Client: The target is a putative addiction module antidote protein from Bdellovibrionales.

Target sequence: MAKGAEFKKYLSNKLLDPKFAAEYIVSAIEENDSDFLNQALGDVVKAHGIADLAEETGIARQAIYAMTSKKGNPTLQNINKILNAIGLEITIKAKKSAS

Starting minibinder sequence: SEEDERLIEKLEEIMRDFVKNPDFRDSRAFRAFLKALAKELGGPAAAALERLRRRFEEEMAEERAARQ

Structure prediction before any mutation:
């Protein structure tokens, strides 16, 4: 997977930008696959640095690893804390698309 | 821009490598990356990335079907 490794490098660099990270996570949600959503969150967390995020959020490093694994089941509170630490916030809007 | 064009060419190489050596776990990340990048760049680059993403999805779907 030589080109796969190159892609991961590009991905990690782009995920440092909160706006790109938001779109990447949204795209993962649209895949409708909870394992991938957990992995997408993990990609963002690894790009930003798990140790730094643990310090900023107060979430133990071990908990951050666990919740972003394939089998993870992150709480909404912990997702929100991590996203805020990287410059994102969760908002809710109605699904109506008609104008 | 010239930077956008070089990036898209690089991404086409990566796509061709995925199709030649399929890794379906990484393919989901690649699709999500292309969608996010298209939204960031806009304009002609976004159109090119959307075409690349559609090609990738089609070729990976064909590969998935062939592995029955």
């Amino acid at each position: 997977m030589a080109k796969g490794a190159e892609f991961k490098k590009y991905l990690s660099n782009k995920l440092l930008d909160p706006k790109f990270a938001a779109e990447y996570i949204v795209s993962a949600i649209e895949e409708n696959d909870s394992d991938f959503l957990n992995q997408a969150l993990g990609d963002v967390v690894k790009a930003h640095g798990i140790a730094d995020l643990a310090e900023e959020t107060g979430i133990a490093r071990q908990a951050i690893y666990a919740m972003t694994s394939k089998k993870g089941n992150p709480t909404l509170q912990n997702i929100n804390k991590i996203l805020n630490a990287i410059g994102l916030e969760i908002t809710i809007k109605a699904k109506k698309s008609a104008s | 821009s010239e930077e956008d064009e070089r990036l898209i060419e690089k991404l086409e190489e990566i796509m061709r490598d995925f199709v030649k050596n399929p890794d379906f776990r990484d393919s989901r990340a690649f699709r999500a990356f292309l969608k996010a990048l298209a939204k960031e760049l806009g304009g002609p680059a976004a159109a090119a990335l959307e075409r690349l993403r559609r090609r990738f999805e089609e070729e990976m779907a064909e590969e998935r079907a062939a592995r029955q």

Consultant: Every structure here, and every gain, loss or lack of change in binding, is computed rather than measured.

Client: Should I expect p.Ala29Gly and p.Ala32Gly in the binder to boost binding?

Consultant: No, expect essentially no change. Binder Ala29 rests on target Phe7, and binder Ala32 on target Tyr24 and Phe36. The glycines only graze that surface, so both methyl groups appear dispensable. We keep the parent sequence, the best design so far, unless a mutant beats it.

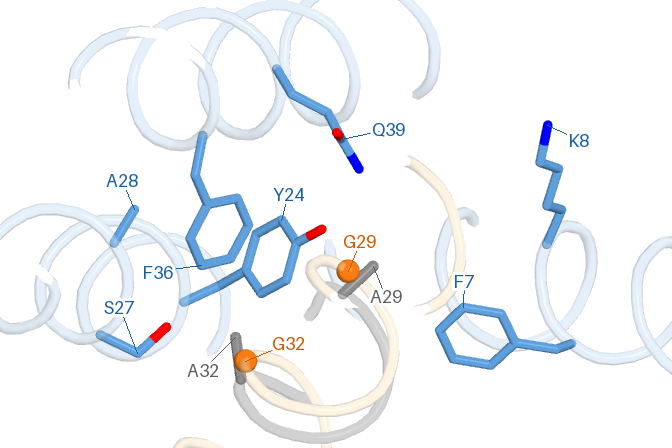
The changes p.Ala29Gly and p.Ala32Gly near target Phe7, Tyr24 and Phe36, with old side chains gray, new ones orange and target residues blue. Here and below, any dashes link polar atoms that lie close in one sampled model; the discussion ignores those that don't recur across predictions.

Client: Is p.Ile14Lys with p.Phe33Trp likely to strengthen binding?

Consultant: No, it probably weakens it greatly, and no reliable complex emerges. Binder Ile14 and Phe33 both cover target Phe7 and Tyr10, the phenylalanine also reaching target Leu11, Lys14 and Phe20. Burying a charge or enlarging the ring could disrupt this largely hydrophobic patch.

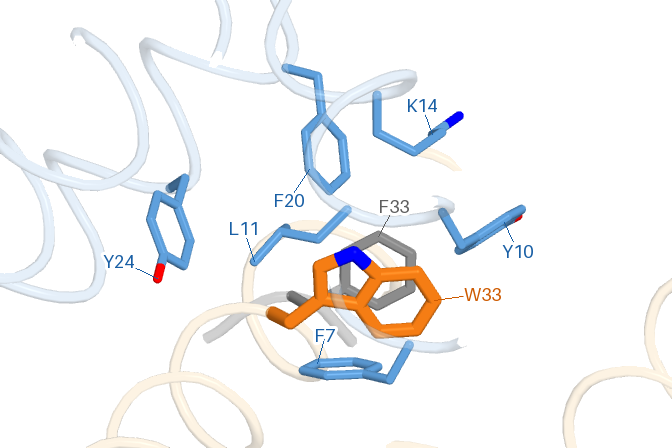
The change p.Phe33Trp among target Phe7, Tyr10, Leu11 and Phe20.

Client: Should I prioritize p.Arg31Glu with p.Phe33Gln when choosing which binders to make?

Consultant: No, deprioritize it; predicted binding falls sharply, leaving the mutant's placement uncertain. Binder Arg31 forms a salt bridge with target Glu31, which a glutamate would presumably repel. Glutamine also seems a poor substitute for a ring in hydrophobic surroundings.

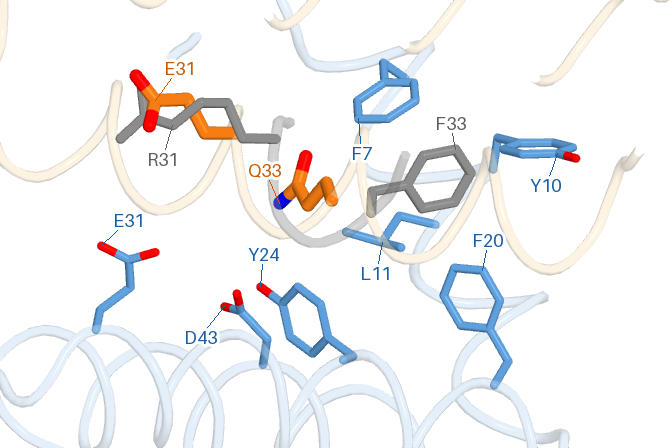
The changes p.Arg31Glu and p.Phe33Gln with target Phe7, Phe20 and Glu31.

Client: Should I expect a boost from p.Glu13Pro and p.Arg28Ile?

Consultant: No, expect similar binding. Binder Glu13 and Arg28 give up salt bridges to target Lys3 and Asp33 respectively, while the isoleucine preserves packing against target Phe36. Those charge pairs seem to contribute little.

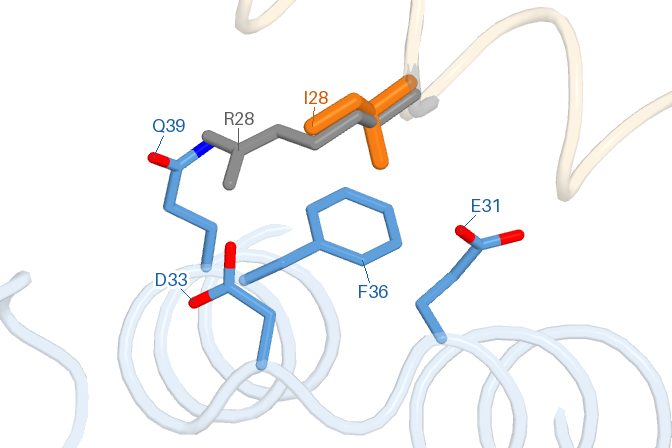
The change p.Arg28Ile near target Asp33 and Phe36.

Client: Are p.Ala36Tyr and p.Glu40Lys likely to strengthen binding?

Consultant: No, they probably weaken it severely, with no trustworthy bound structure. Binder Ala36 sits against target Phe20, Glu23 and Tyr24, where tyrosine may be too large. Binder Glu40 pairs with target Lys14, so reversing its charge could add repulsion, despite the acidic target Asp17 nearby.

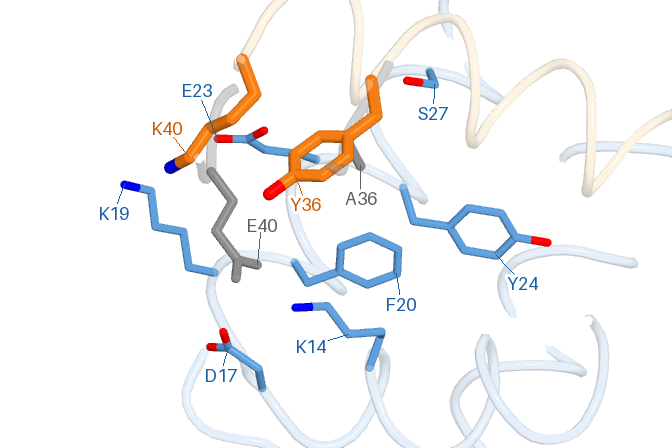
The changes p.Ala36Tyr and p.Glu40Lys with target Lys14, Asp17, Phe20 and Tyr24.

Client: Should I prioritize p.Phe30Ile with p.Lys35His?

Consultant: There is no particular reason to; predicted binding is about unchanged. Binder Ile30 still meets target Phe7. Binder His35 keeps contact with target Ser27 but lacks lysine's bridge to target Glu30, suggesting another expendable charge pair.

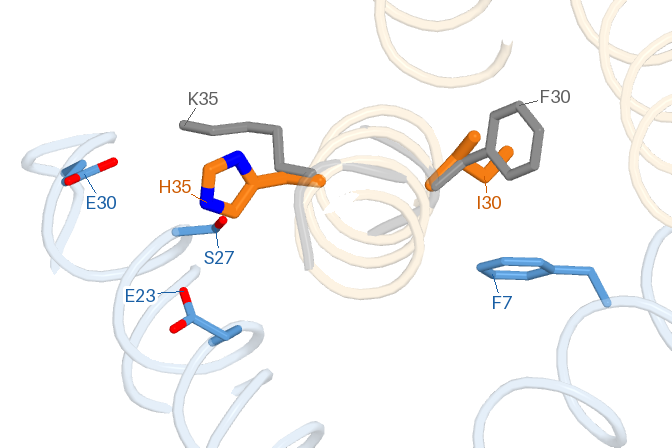
The changes p.Phe30Ile and p.Lys35His with target Phe7, Ser27 and Glu30.

Client: Should I expect p.Asp23Ile and p.Arg25Gln to boost binding?

Consultant: No, expect little difference. Binder position 23 lies in a loop and makes no lasting target contact with either side chain. Binder Arg25, in helix 2, has no stable partner either, and its replacement only brushes target Gln39 and Lys70.

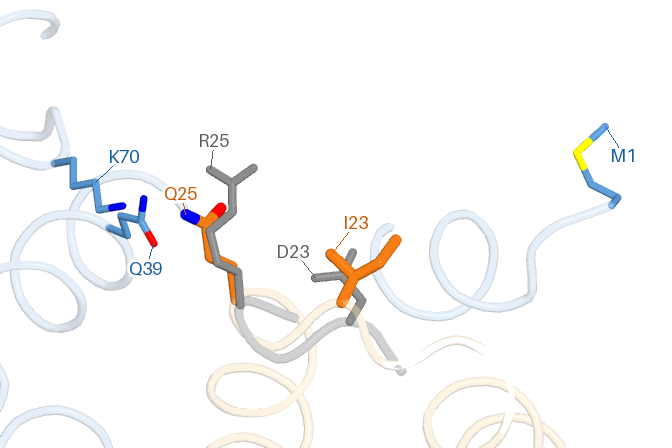
The changes p.Asp23Ile and p.Arg25Gln with target Gln39 and Lys70.

Client: Is p.Arg28Leu with p.Ala36Leu likely to strengthen binding?

Consultant: No, it is probably neutral. Binder Leu28 stays on target Phe36 without the bridge to target Asp33, while binder Arg25 gains one to target Asp35. Binder Leu36 touches the same residues as alanine, so that site apparently accepts some extra bulk.

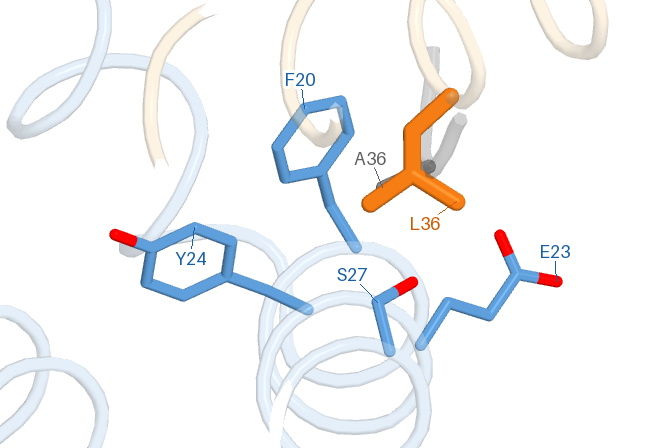
The change p.Ala36Leu beside target Phe20, Glu23 and Tyr24.

Client: Does p.Lys10Arg with p.Arg31Tyr deserve priority?

Consultant: Not particularly; computed binding stays about level. Binder Arg10 keeps lysine's salt bridge to target Glu6 but not its packing on target Tyr10. Binder Tyr31 loses the bridge to target Glu31, which hints that losing the binder's Phe33 ring matters more in the earlier p.Arg31Glu mutant.

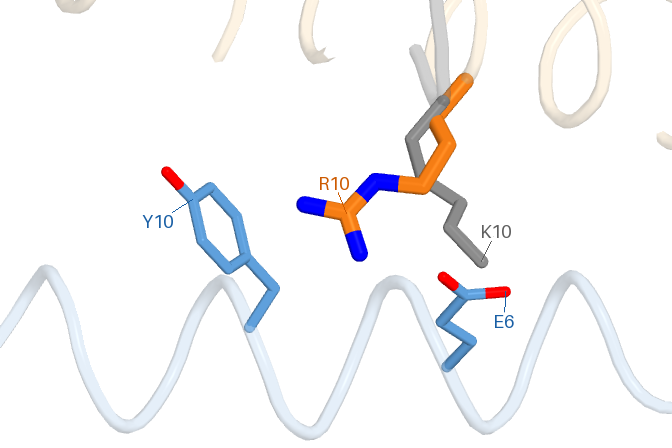
The change p.Lys10Arg near target Glu6 and Tyr10.

Client: Should I expect p.Asp26Leu and p.Ala36Val to boost binding?

Consultant: Yes, a boost is likely, and both enter the parent sequence. In helix 2, binder Asp26 hardly reaches the target, whereas leucine lies against target Gly4, Phe7 and Lys8. Binder Val36 retains target Phe20 and Glu23 as neighbors but loses target Tyr24. Wider hydrophobic coverage may explain the gain, though neither change is tested alone.

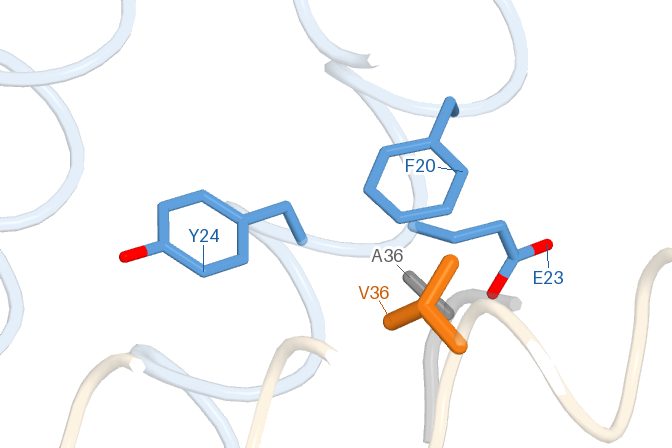
The change p.Ala36Val beside target Phe20, Glu23 and Tyr24.

Client: Are p.Phe30Asn and p.Leu37Val likely to strengthen binding?

Consultant: No, they probably weaken it drastically, and the mutant cannot be placed reliably. Binder Phe30 contacts target Phe7, and binder Leu37 contacts target Phe20. Polar asparagine and shorter valine could leave both target rings poorly covered.

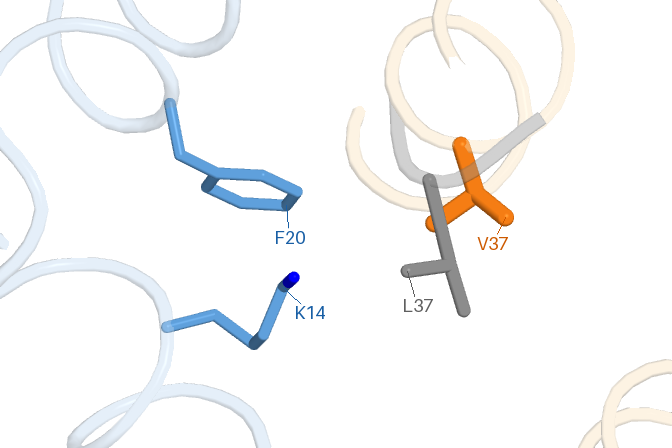
The change p.Leu37Val near target Lys14 and Phe20.

Client: Should I prioritize p.Val36Glu with p.Leu37Phe?

Consultant: No, deprioritize it; predicted binding drops steeply, with no dependable complex. Both original residues lean on target Phe20. Glutamate would bring a negative charge beside that ring and target Glu23, and phenylalanine may not fit leucine's space.

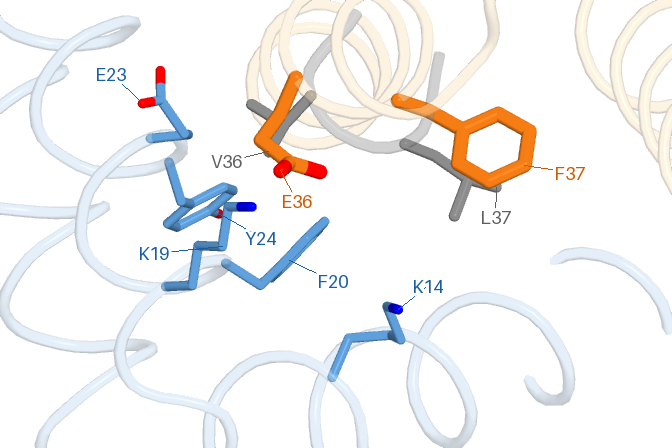
The changes p.Val36Glu and p.Leu37Phe around target Phe20 and Glu23.

Client: Should I expect a boost from p.Leu26Val and p.Ala32Leu?

Consultant: No, expect a decline. Binder Val26 holds target Phe7 but no longer reaches target Gly4 or Lys8. Binder Leu32 adds target Ser27 and Ala28 to alanine's contacts. Lost reach at the first site, or crowding at the second, may outweigh those additions.

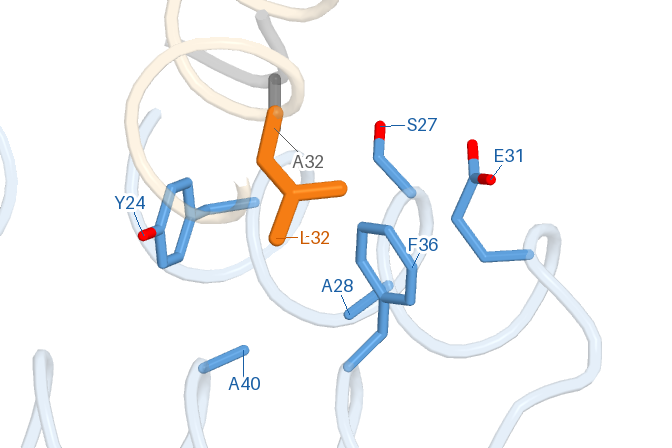
The change p.Ala32Leu among target Tyr24, Ser27, Ala28 and Phe36.

Client: Is p.Ala29Gly with p.Phe33Tyr likely to strengthen binding?

Consultant: No, it is probably neutral. Glycine loosens the contact with target Phe7, while binder Tyr33 keeps all of phenylalanine's partners. The patch seems to tolerate a hydroxyl on the same ring.

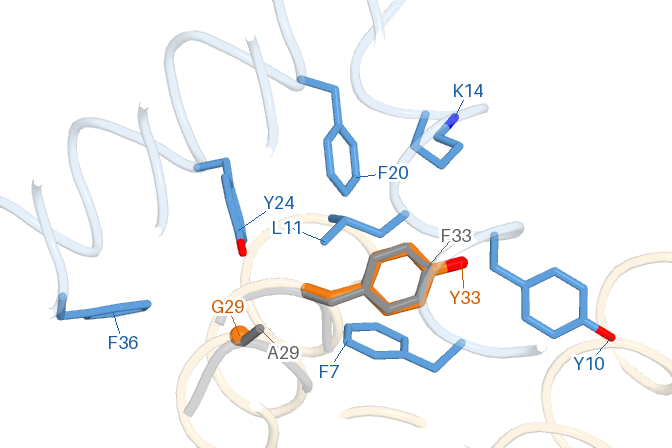
The changes p.Ala29Gly and p.Phe33Tyr with target Phe7, Tyr10 and Phe20.

Client: Should I put p.Lys10Glu with p.Phe33Arg high on my list?

Consultant: No, move it down; predicted binding is far weaker, and its bound arrangement is uncertain. Binder Lys10 rests on target Tyr10, and glutamate there might repel nearby target Glu6. Arginine would force a charge into the hydrophobic patch around binder position 33.

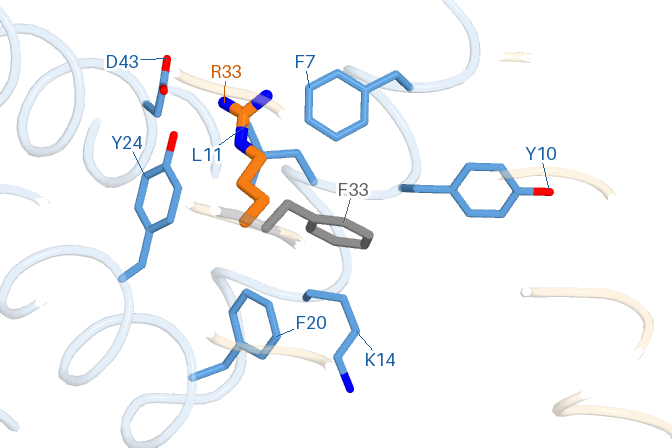
The change p.Phe33Arg, overlaid on the parent sequence's pose, among target Phe7, Tyr10, Lys14 and Phe20.

Client: Should I expect p.Lys10Arg and p.Phe33Tyr to boost binding?

Consultant: Yes, a boost is likely, so both join the parent sequence. Binder Arg10 trades packing on target Tyr10 for a bridge to target Glu6, despite lying near positive target Lys3. Binder Tyr33 preserves the ring's contacts, and binder Leu11 now meets target Tyr10. Each change also appears in a neutral mutant, so the benefit may depend on the combination or its surroundings.

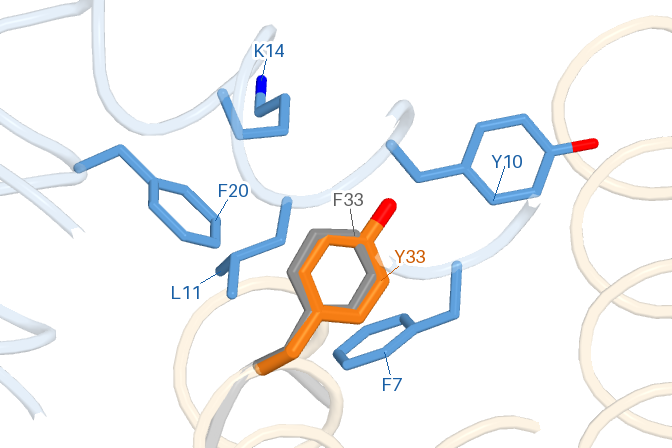
The change p.Phe33Tyr among target Phe7, Tyr10, Leu11, Lys14 and Phe20.

Client: Are p.Arg10Gln and p.Val36Ile likely to strengthen binding?

Consultant: No, they probably weaken it. Binder Gln10 exchanges the bridge to target Glu6 for a hydrogen bond and packing with target Tyr10, while binder Leu7 and Leu11 leave that ring. Binder Ile36 adds contact with target Tyr24. The cost could come from the helix 1 losses or from isoleucine's bulk.

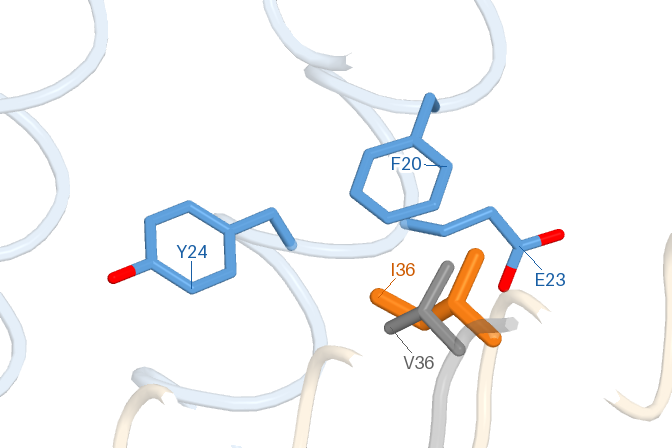
The change p.Val36Ile beside target Phe20, Glu23 and Tyr24.

Client: Should I prioritize p.Glu3Ala with p.Met60Leu?

Consultant: Yes, prioritize it; predicted binding rises, and this mutant becomes the parent sequence. Binder positions 3 and 60, in helices 1 and 3, make no persistent target contact before or after. The contacts do not explain this gain.

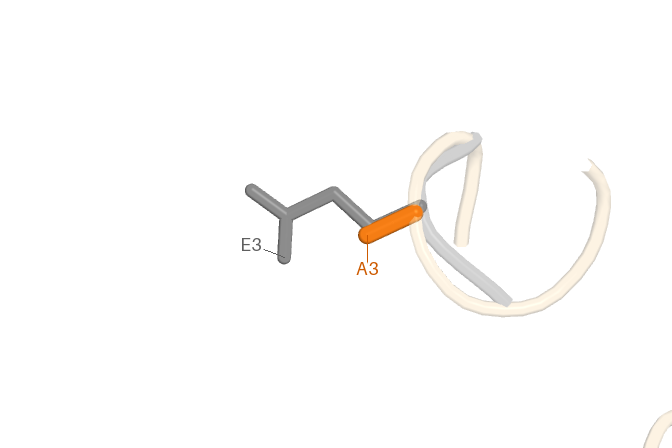
The change p.Glu3Ala, with no target residue close enough to draw.

Client: Should I expect p.Phe30Met and p.Lys39Gln to boost binding?

Consultant: No, expect a decline. Binder Met30 still touches target Phe7, though a flexible chain may fit less snugly than a ring. Binder Gln39 lacks lysine's salt bridge and scarcely reaches target Glu23. Either could be responsible.

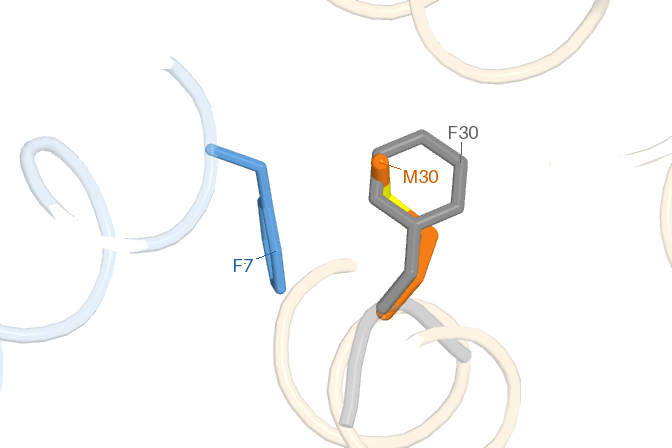
The change p.Phe30Met beside target Phe7.

Client: Which design is best overall?

Consultant: The one carrying p.Glu3Ala, p.Lys10Arg, p.Asp26Leu, p.Phe33Tyr, p.Ala36Val and p.Met60Leu. It is predicted to bind far better than the start, with a confidently modelled interface.

Final sequence: SEADERLIERLEEIMRDFVKNPDFRLSRAFRAYLKVLAKELGGPAAAALERLRRRFEEELAEERAARQ

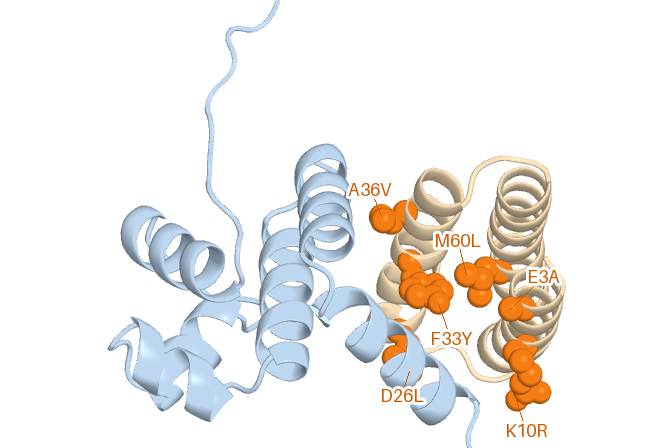
The whole final complex, with the target pale blue, the binder pale orange and side chains that differ from the start as orange spheres.

Client: What does this target want from a binder?

Consultant: The predictions favor hydrophobic coverage of target Phe7, Tyr10 and Phe20 by binder helices 1 and 2. On the binder, that means tyrosine or phenylalanine at 33, supported by Ile14, Leu26, Leu37 and phenylalanine, or perhaps isoleucine, at 30. They also favor small residues at binder positions 29 and 32 and a modest aliphatic side chain such as valine at 36.

Around that core, the favored design pairs binder Arg10, Lys39 and Glu40 with target Glu6, Glu23 and Lys14 respectively, while the bridges from binder positions 13, 28, 31 and 35 look replaceable.

The largest predicted losses accompany charged or strongly polar residues at binder positions 14, 30, 33 and 36, or larger rings at 33, 36 and 37. These come from paired changes, so individual blame is uncertain, but the predictions favor avoiding both buried charge and excess bulk in this core.